The surface this nanobody covers on an archaeal arsenate reductase (glutaredoxin) is a patch of helices and loops, mixing charged, polar and hydrophobic side chains. All structures and binding outcomes here are computational estimates; nothing has been measured.

Target sequence: MPRLYHNPSCSKSQQTITFLTEKNASFTEVRYLETPPSVSELLSLISRLKTPLPTLIRTGEDDFHRSGVSVNELHDPQVVANLINEFPILLQRPIYDDGEVAVIGRPPEDIFSYYSSSNE

Starting nanobody: DVQLQASGGGSVQAGGSLRLSCVASQNIDSFFTMGWYRQVPGSQRERVALIRKENTNYAGSVEGRFTISRDNAKNSIYLQMNNLKPEDSAVYYCRALVNGSYWGQGTQVTVSS

Numbering runs sequentially along each chain, without an antibody scheme. Mutations are always in the nanobody, and each variant is compared with the working design, the best so far.

CDR1's Phe32 lies against target Val69, Val79, Asn82 and Leu83, and CDR2's Asn55 against target Gly68. What does F32T/N55D do? The variant ranks far lower, with no reliable pose. Threonine probably cannot fill the largely hydrophobic patch, and aspartate brings negative charge toward an acidic surface; either could be responsible.

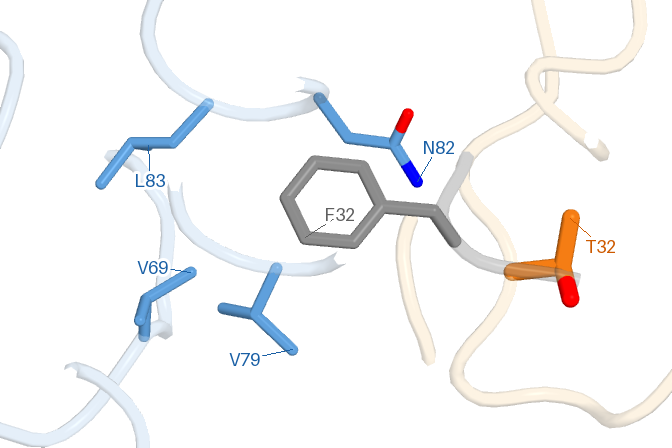
F32T overlaid on the earlier pose near target Val69, Val79 and Leu83, with the old side chain gray, the new orange and target residues blue. Only one of the repeated predictions is pictured each time, with dashes for its possible hydrogen bonds; some don't hold up in repeat predictions, and the text doesn't count them.

CDR2's Asn57 only grazes target Arg66 and Phe87. How does N55D/N57S fare, again replacing the asparagine beside target Gly68? It is predicted to bind much worse, and its placement is uncertain. Suspicion falls on the shared Asp55, though neither variant isolates it.

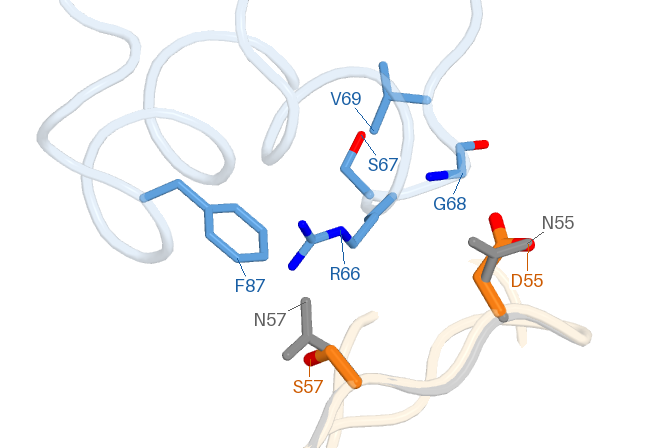
N55D/N57S overlaid on the earlier pose near target Arg66, Gly68 and Phe87.

Arg52 in CDR2 hydrogen-bonds to the target's Gly68 backbone, touches Val69 and forms a salt bridge with Glu73. What follows from R52F? The modelled interface deteriorates sharply, leaving no dependable pose. A phenyl ring can replace neither polar interaction, which likely contributes.

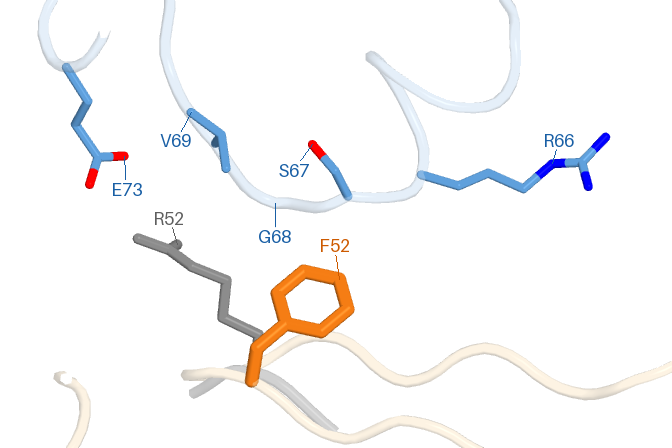
R52F overlaid on the earlier pose near target Gly68, Val69 and Glu73.

CDR1's Thr33 hydrogen-bonds to target Glu86, while CDR3's Ser101 brushes target Asn85. Where does T33S/S101E rank? Higher, and it becomes the working design. Ser33 keeps the bond, and Glu101 reaches target Val39, touching it and hydrogen-bonding to its backbone. That reach plausibly helps, although the mutations came together and several polar contacts lapse, including nanobody Arg95's salt bridge to target Glu86.

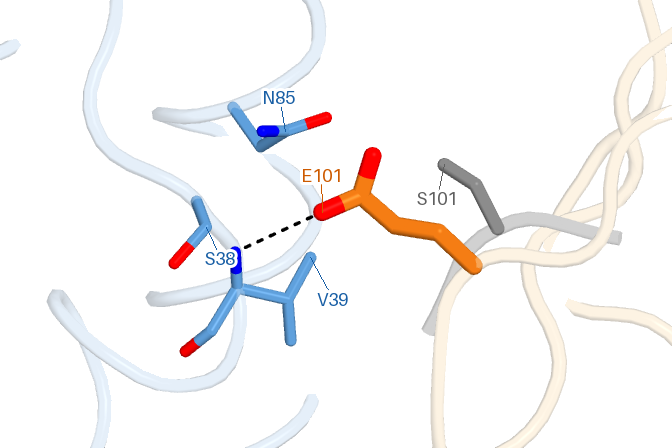
S101E with target Ser38, Val39 and Asn85.

In CDR3, Leu97 rests on target Asn82 and Glu86, and Asn99's backbone bonds to target Gln78. What about L97R/N99T? It is far inferior by the score. Arg97 gains a salt bridge to target Glu86 and a hydrogen bond to Asn85, but Thr99 makes only glancing contact, Ser33 loses its bond and Phe32 loses some packing. The new charge pair may come at the expense of neighboring fit.

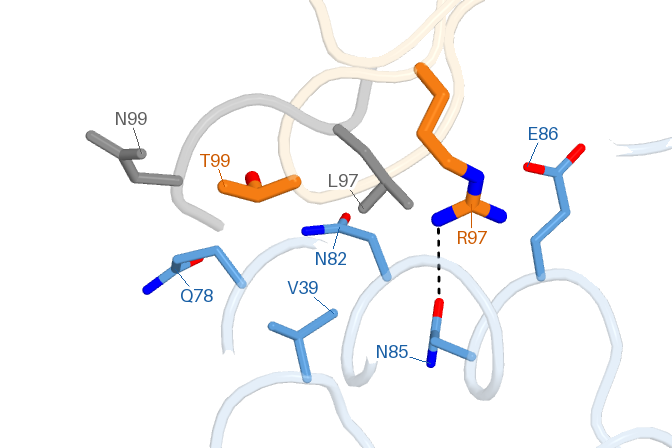
L97R/N99T with target Gln78, Asn82, Asn85 and Glu86.

CDR2's Lys53 has no steady contact with the target. Does K53R change anything? The rank is essentially unchanged, so lysine stays. Arginine finds no lasting partner either.

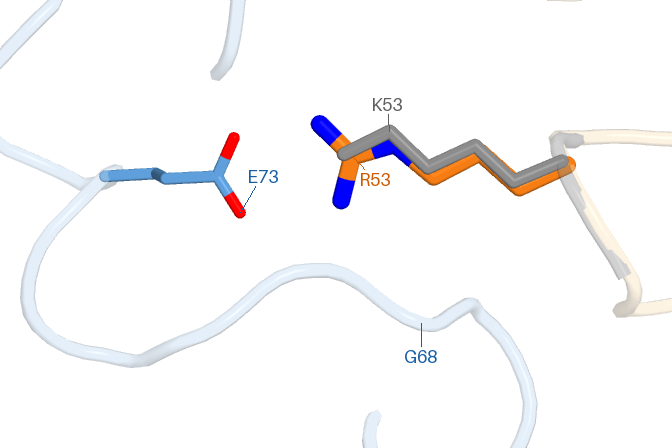
K53R with target Gly68 and Glu73.

Val98 in CDR3 skims target Gln78 and Asn82. How does V98L compare? It is predicted to bind better and is carried forward. Leu98's backbone bonds to target Asn82 and Arg95 regains its salt bridge, while Asn99's backbone bond is lost. Leucine may help the loop settle, since its side chain shows no new packing.

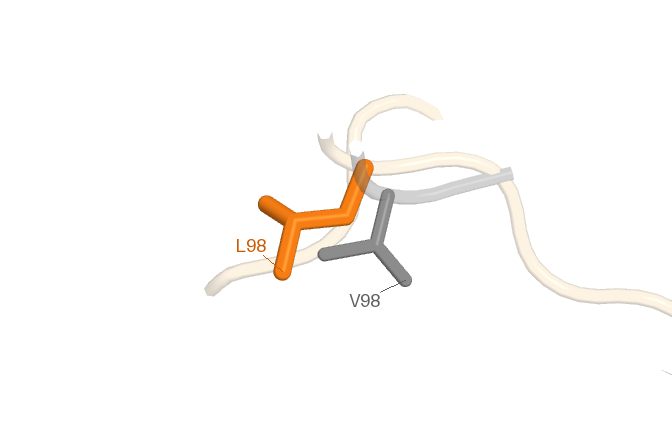
V98L, with no target residue close enough to draw.

Ser33 bonds to target Glu86, and Glu101 holds target Val39. What is the effect of S33N/E101S? The modelled interface deteriorates. Asn33 retains the hydrogen bond, but Ser101 loses touch with the target, so the shorter reach at 101 is the likelier cause.

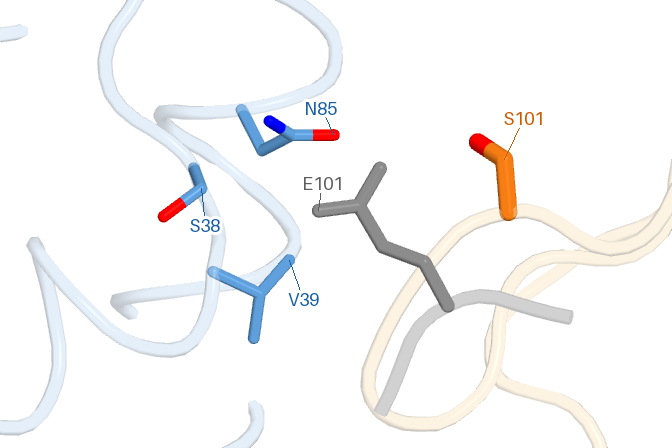
E101S with target Ser38, Val39 and Asn85.

Asn57 now leans on target Phe87, while CDR3's Arg95 bonds to target Asn85 and pairs with Glu86. How does N57V/R95N do? It ranks lower. Val57 touches both target Arg66 and Phe87, but Asn95 scarcely reaches Glu86. Losing the long, charged side chain probably outweighs the added packing.

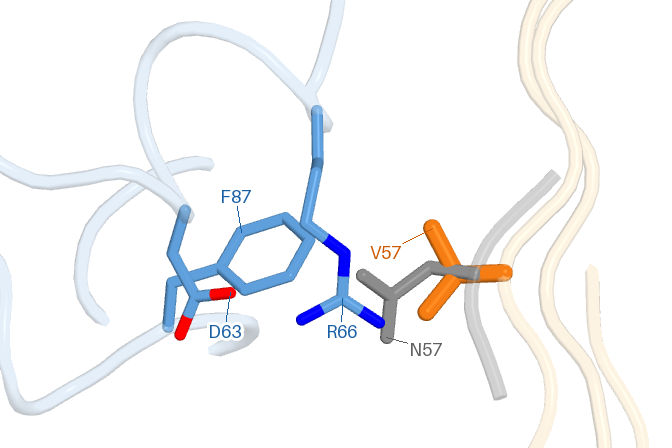
N57V with target Asp63, Arg66 and Phe87.

Lys53 still lacks a steady partner. What does K53R do with Leu98 present? Predicted binding stays level, and the mutation is left behind. Arg53 merely grazes target Gly68, suggesting a peripheral position.

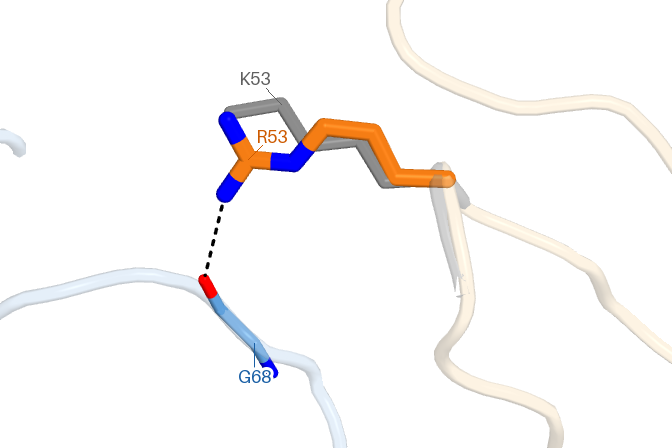
K53R with target Gly68.

Phe32 covers target Val69, Val79, Asn82 and Glu86, the last two shared with Leu97. What becomes of F32Q/L97I? It is predicted to bind far worse and has no trustworthy pose. Glutamine may suit the hydrophobic patch poorly, and isoleucine's branching may disturb CDR3; their effects cannot be separated.

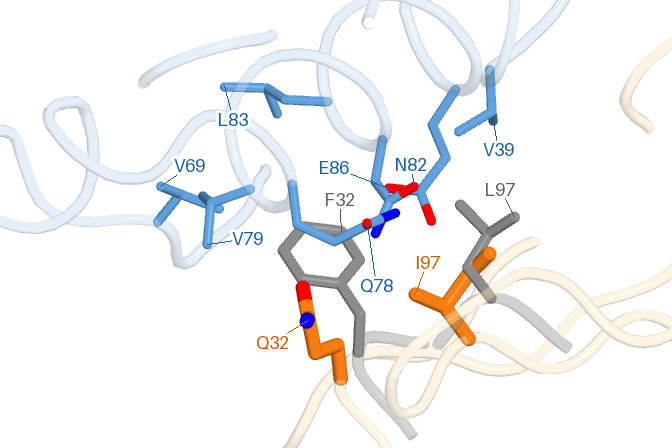
F32Q/L97I with target Val69, Val79, Asn82 and Glu86.

Asn57 contacts target Phe87, and CDR3's Gly100 lightly touches target Gln78. Where does N57Y/G100S land? Superior by the score, it becomes the working design. Tyr57 lies against target Arg66 and Phe87, while Ser100 just brushes target Val39. Framework Arg47 gains a salt bridge to target Asp63, and Asn55 a bond to the target's Ser67 backbone. An aromatic ring suits both arginine and phenylalanine neighbors, making tyrosine the plausible, though unisolated, contributor.

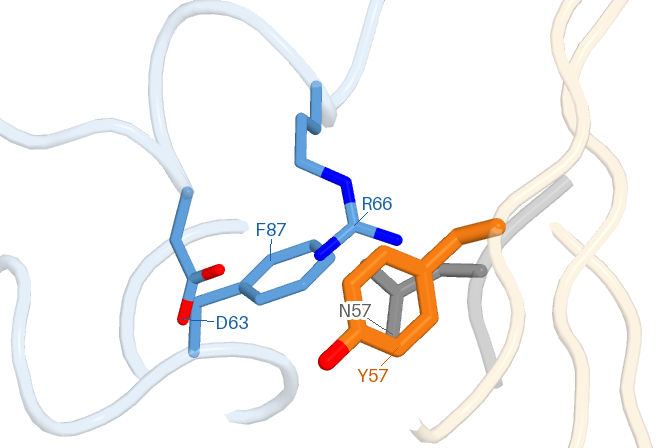
N57Y with target Asp63, Arg66 and Phe87.

Arg52 still engages target Gly68, Val69 and Glu73, whereas Asn99 only skirts target Val39 and Gln78. What does R52Q/N99Y bring? It ranks about the same and is not adopted. Gln52 bonds to the target's Ser67 backbone and touches Phe87, and Tyr99's backbone bonds to target Gln78. These contacts may offset the losses, so the Glu73 salt bridge appears replaceable here.

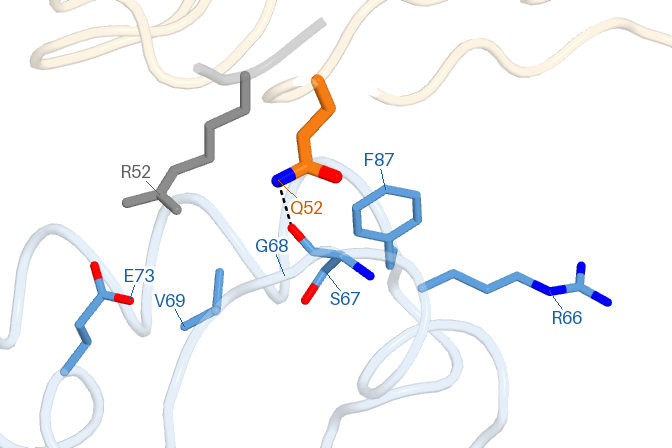
R52Q with target Ser67, Glu73 and Phe87.

Ser100 brushes target Val39, and Glu101 now spans target Ser38, Val39 and Asn85, hydrogen-bonding to the latter two. How does S100G/E101D fare? It is predicted to bind worse. Neither new residue keeps a steady contact, and Arg95's salt bridge disappears. Aspartate retains the charge but is one carbon shorter, suggesting that reach matters, though glycine may contribute too.

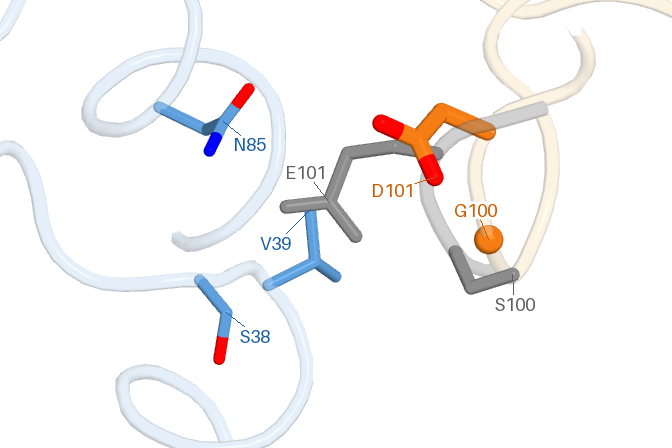
S100G/E101D with target Ser38, Val39 and Asn85.

Ser33 bonds to target Glu86, and Tyr57 sits on target Arg66 and Phe87. What happens with S33Y/Y57F? The variant is inferior by the score. Phe57 preserves the packing, while Tyr33 lies over target Glu86 and Phe87 and bonds to the Ser67 backbone instead. Leu97 loses contact with target Glu86, hinting at crowding, although the missing hydroxyl at 57 could also matter.

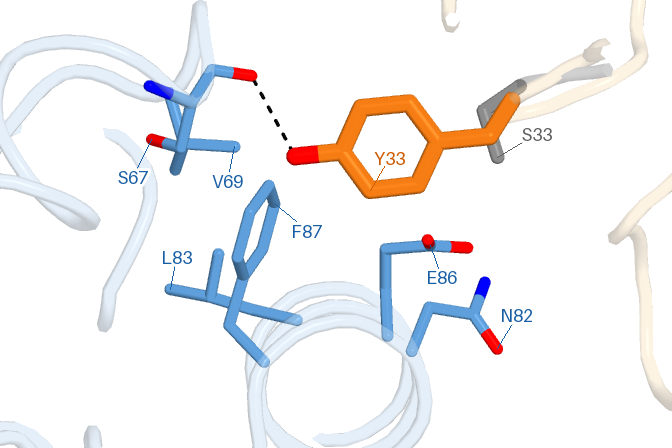
S33Y with target Ser67, Glu86 and Phe87.

CDR2's Leu50 rests against target Glu86 and Phe87, and Leu97 against target Asn82 and Glu86. What is the result of L50V/L97K? It ranks much lower, and no pose can be assigned with confidence. Shortening one leucine and charging the other may undo the close fit around target Glu86.

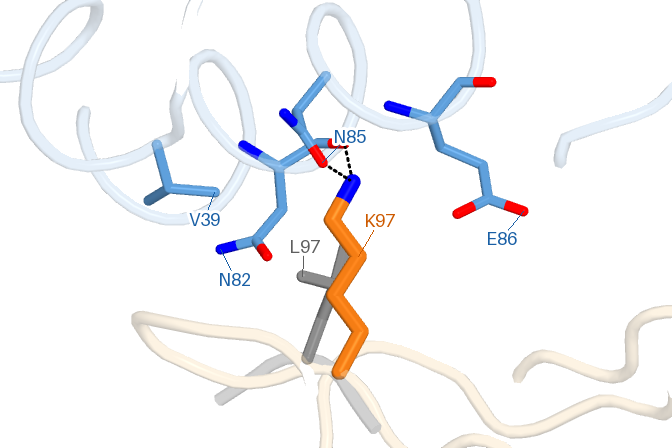
L97K with target Asn82, Asn85 and Glu86.

Arg52 retains its contacts with target Gly68, Val69 and Glu73. What does R52F do in this working design? The modelled interface deteriorates, though less severely than before. Phe52 nestles among target Ser67, Val69, Leu83 and Phe87, while Phe32 loses contact with Val69. Given glutamine's result, hydrogen bonding at 52 may matter more than added hydrophobic contact.

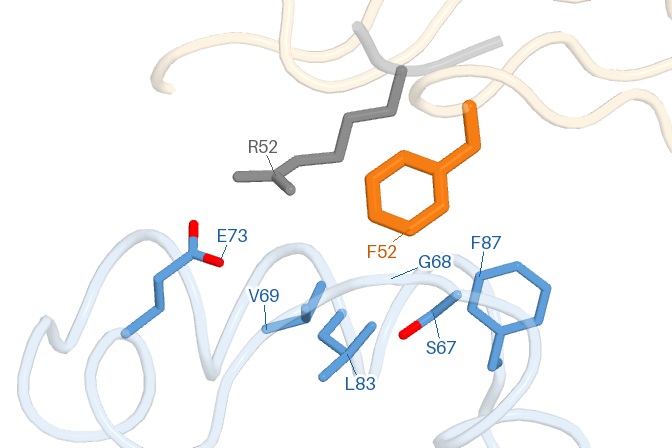
R52F with target Ser67, Val69, Leu83 and Phe87.

Ser100 has only its faint contact with target Val39. How does S100W compare? It is predicted to bind much worse. Trp100 makes no steady contact, and Asn55 loses its bonds to the target's Arg66 and Ser67 backbone. The bulky ring may shift the loop, but the contacts do not fully explain so large a drop.

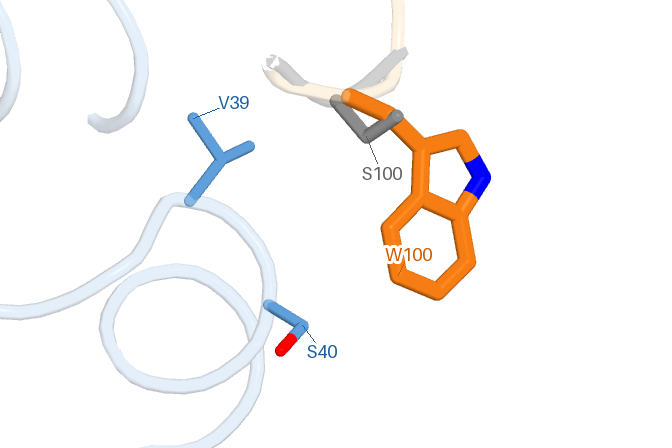
S100W with target Val39 and Ser40.

The best design overall carries T33S/N57Y/V98L/G100S/S101E. It ranks far higher than the start, and its interface is predicted with confidence.

Final nanobody: DVQLQASGGGSVQAGGSLRLSCVASQNIDSFFSMGWYRQVPGSQRERVALIRKENTYYAGSVEGRFTISRDNAKNSIYLQMNNLKPEDSAVYYCRALLNSEYWGQGTQVTVSS

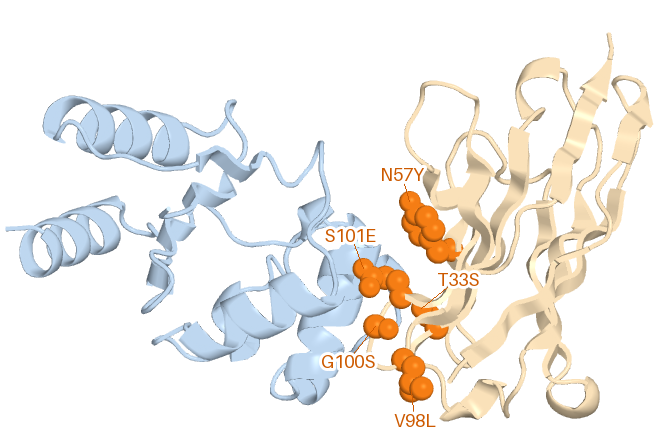
The final complex, with the target pale blue, the nanobody pale orange and side chains that differ from the start as orange spheres.

For this target, the predictions favor a close fit around its Glu86 and Phe87: a small hydrogen-bonding residue at nanobody position 33, leucines at 50 and 97, and arginine at 95, with framework Arg47 also reaching target Asp63. Phe32 covers the target's hydrophobic Val69, Val79 and Leu83 patch. In CDR2, they favor a long hydrogen-bond donor at 52, neutral asparagine at 55 and tyrosine at 57 against target Arg66 and Phe87. In CDR3, they favor leucine at 98, a small residue at 100 and glutamate at 101, long enough to reach target Val39 and Asn85. Position 53 accepts lysine or arginine.

The clearest things to avoid are phenylalanine at 52 and tryptophan at 100, each tested alone. Paired mutations also caution, less certainly, against polar residues at 32, tyrosine at 33, aspartate at 55, positive charge or isoleucine at 97, and shorter side chains at 50, 95 or 101.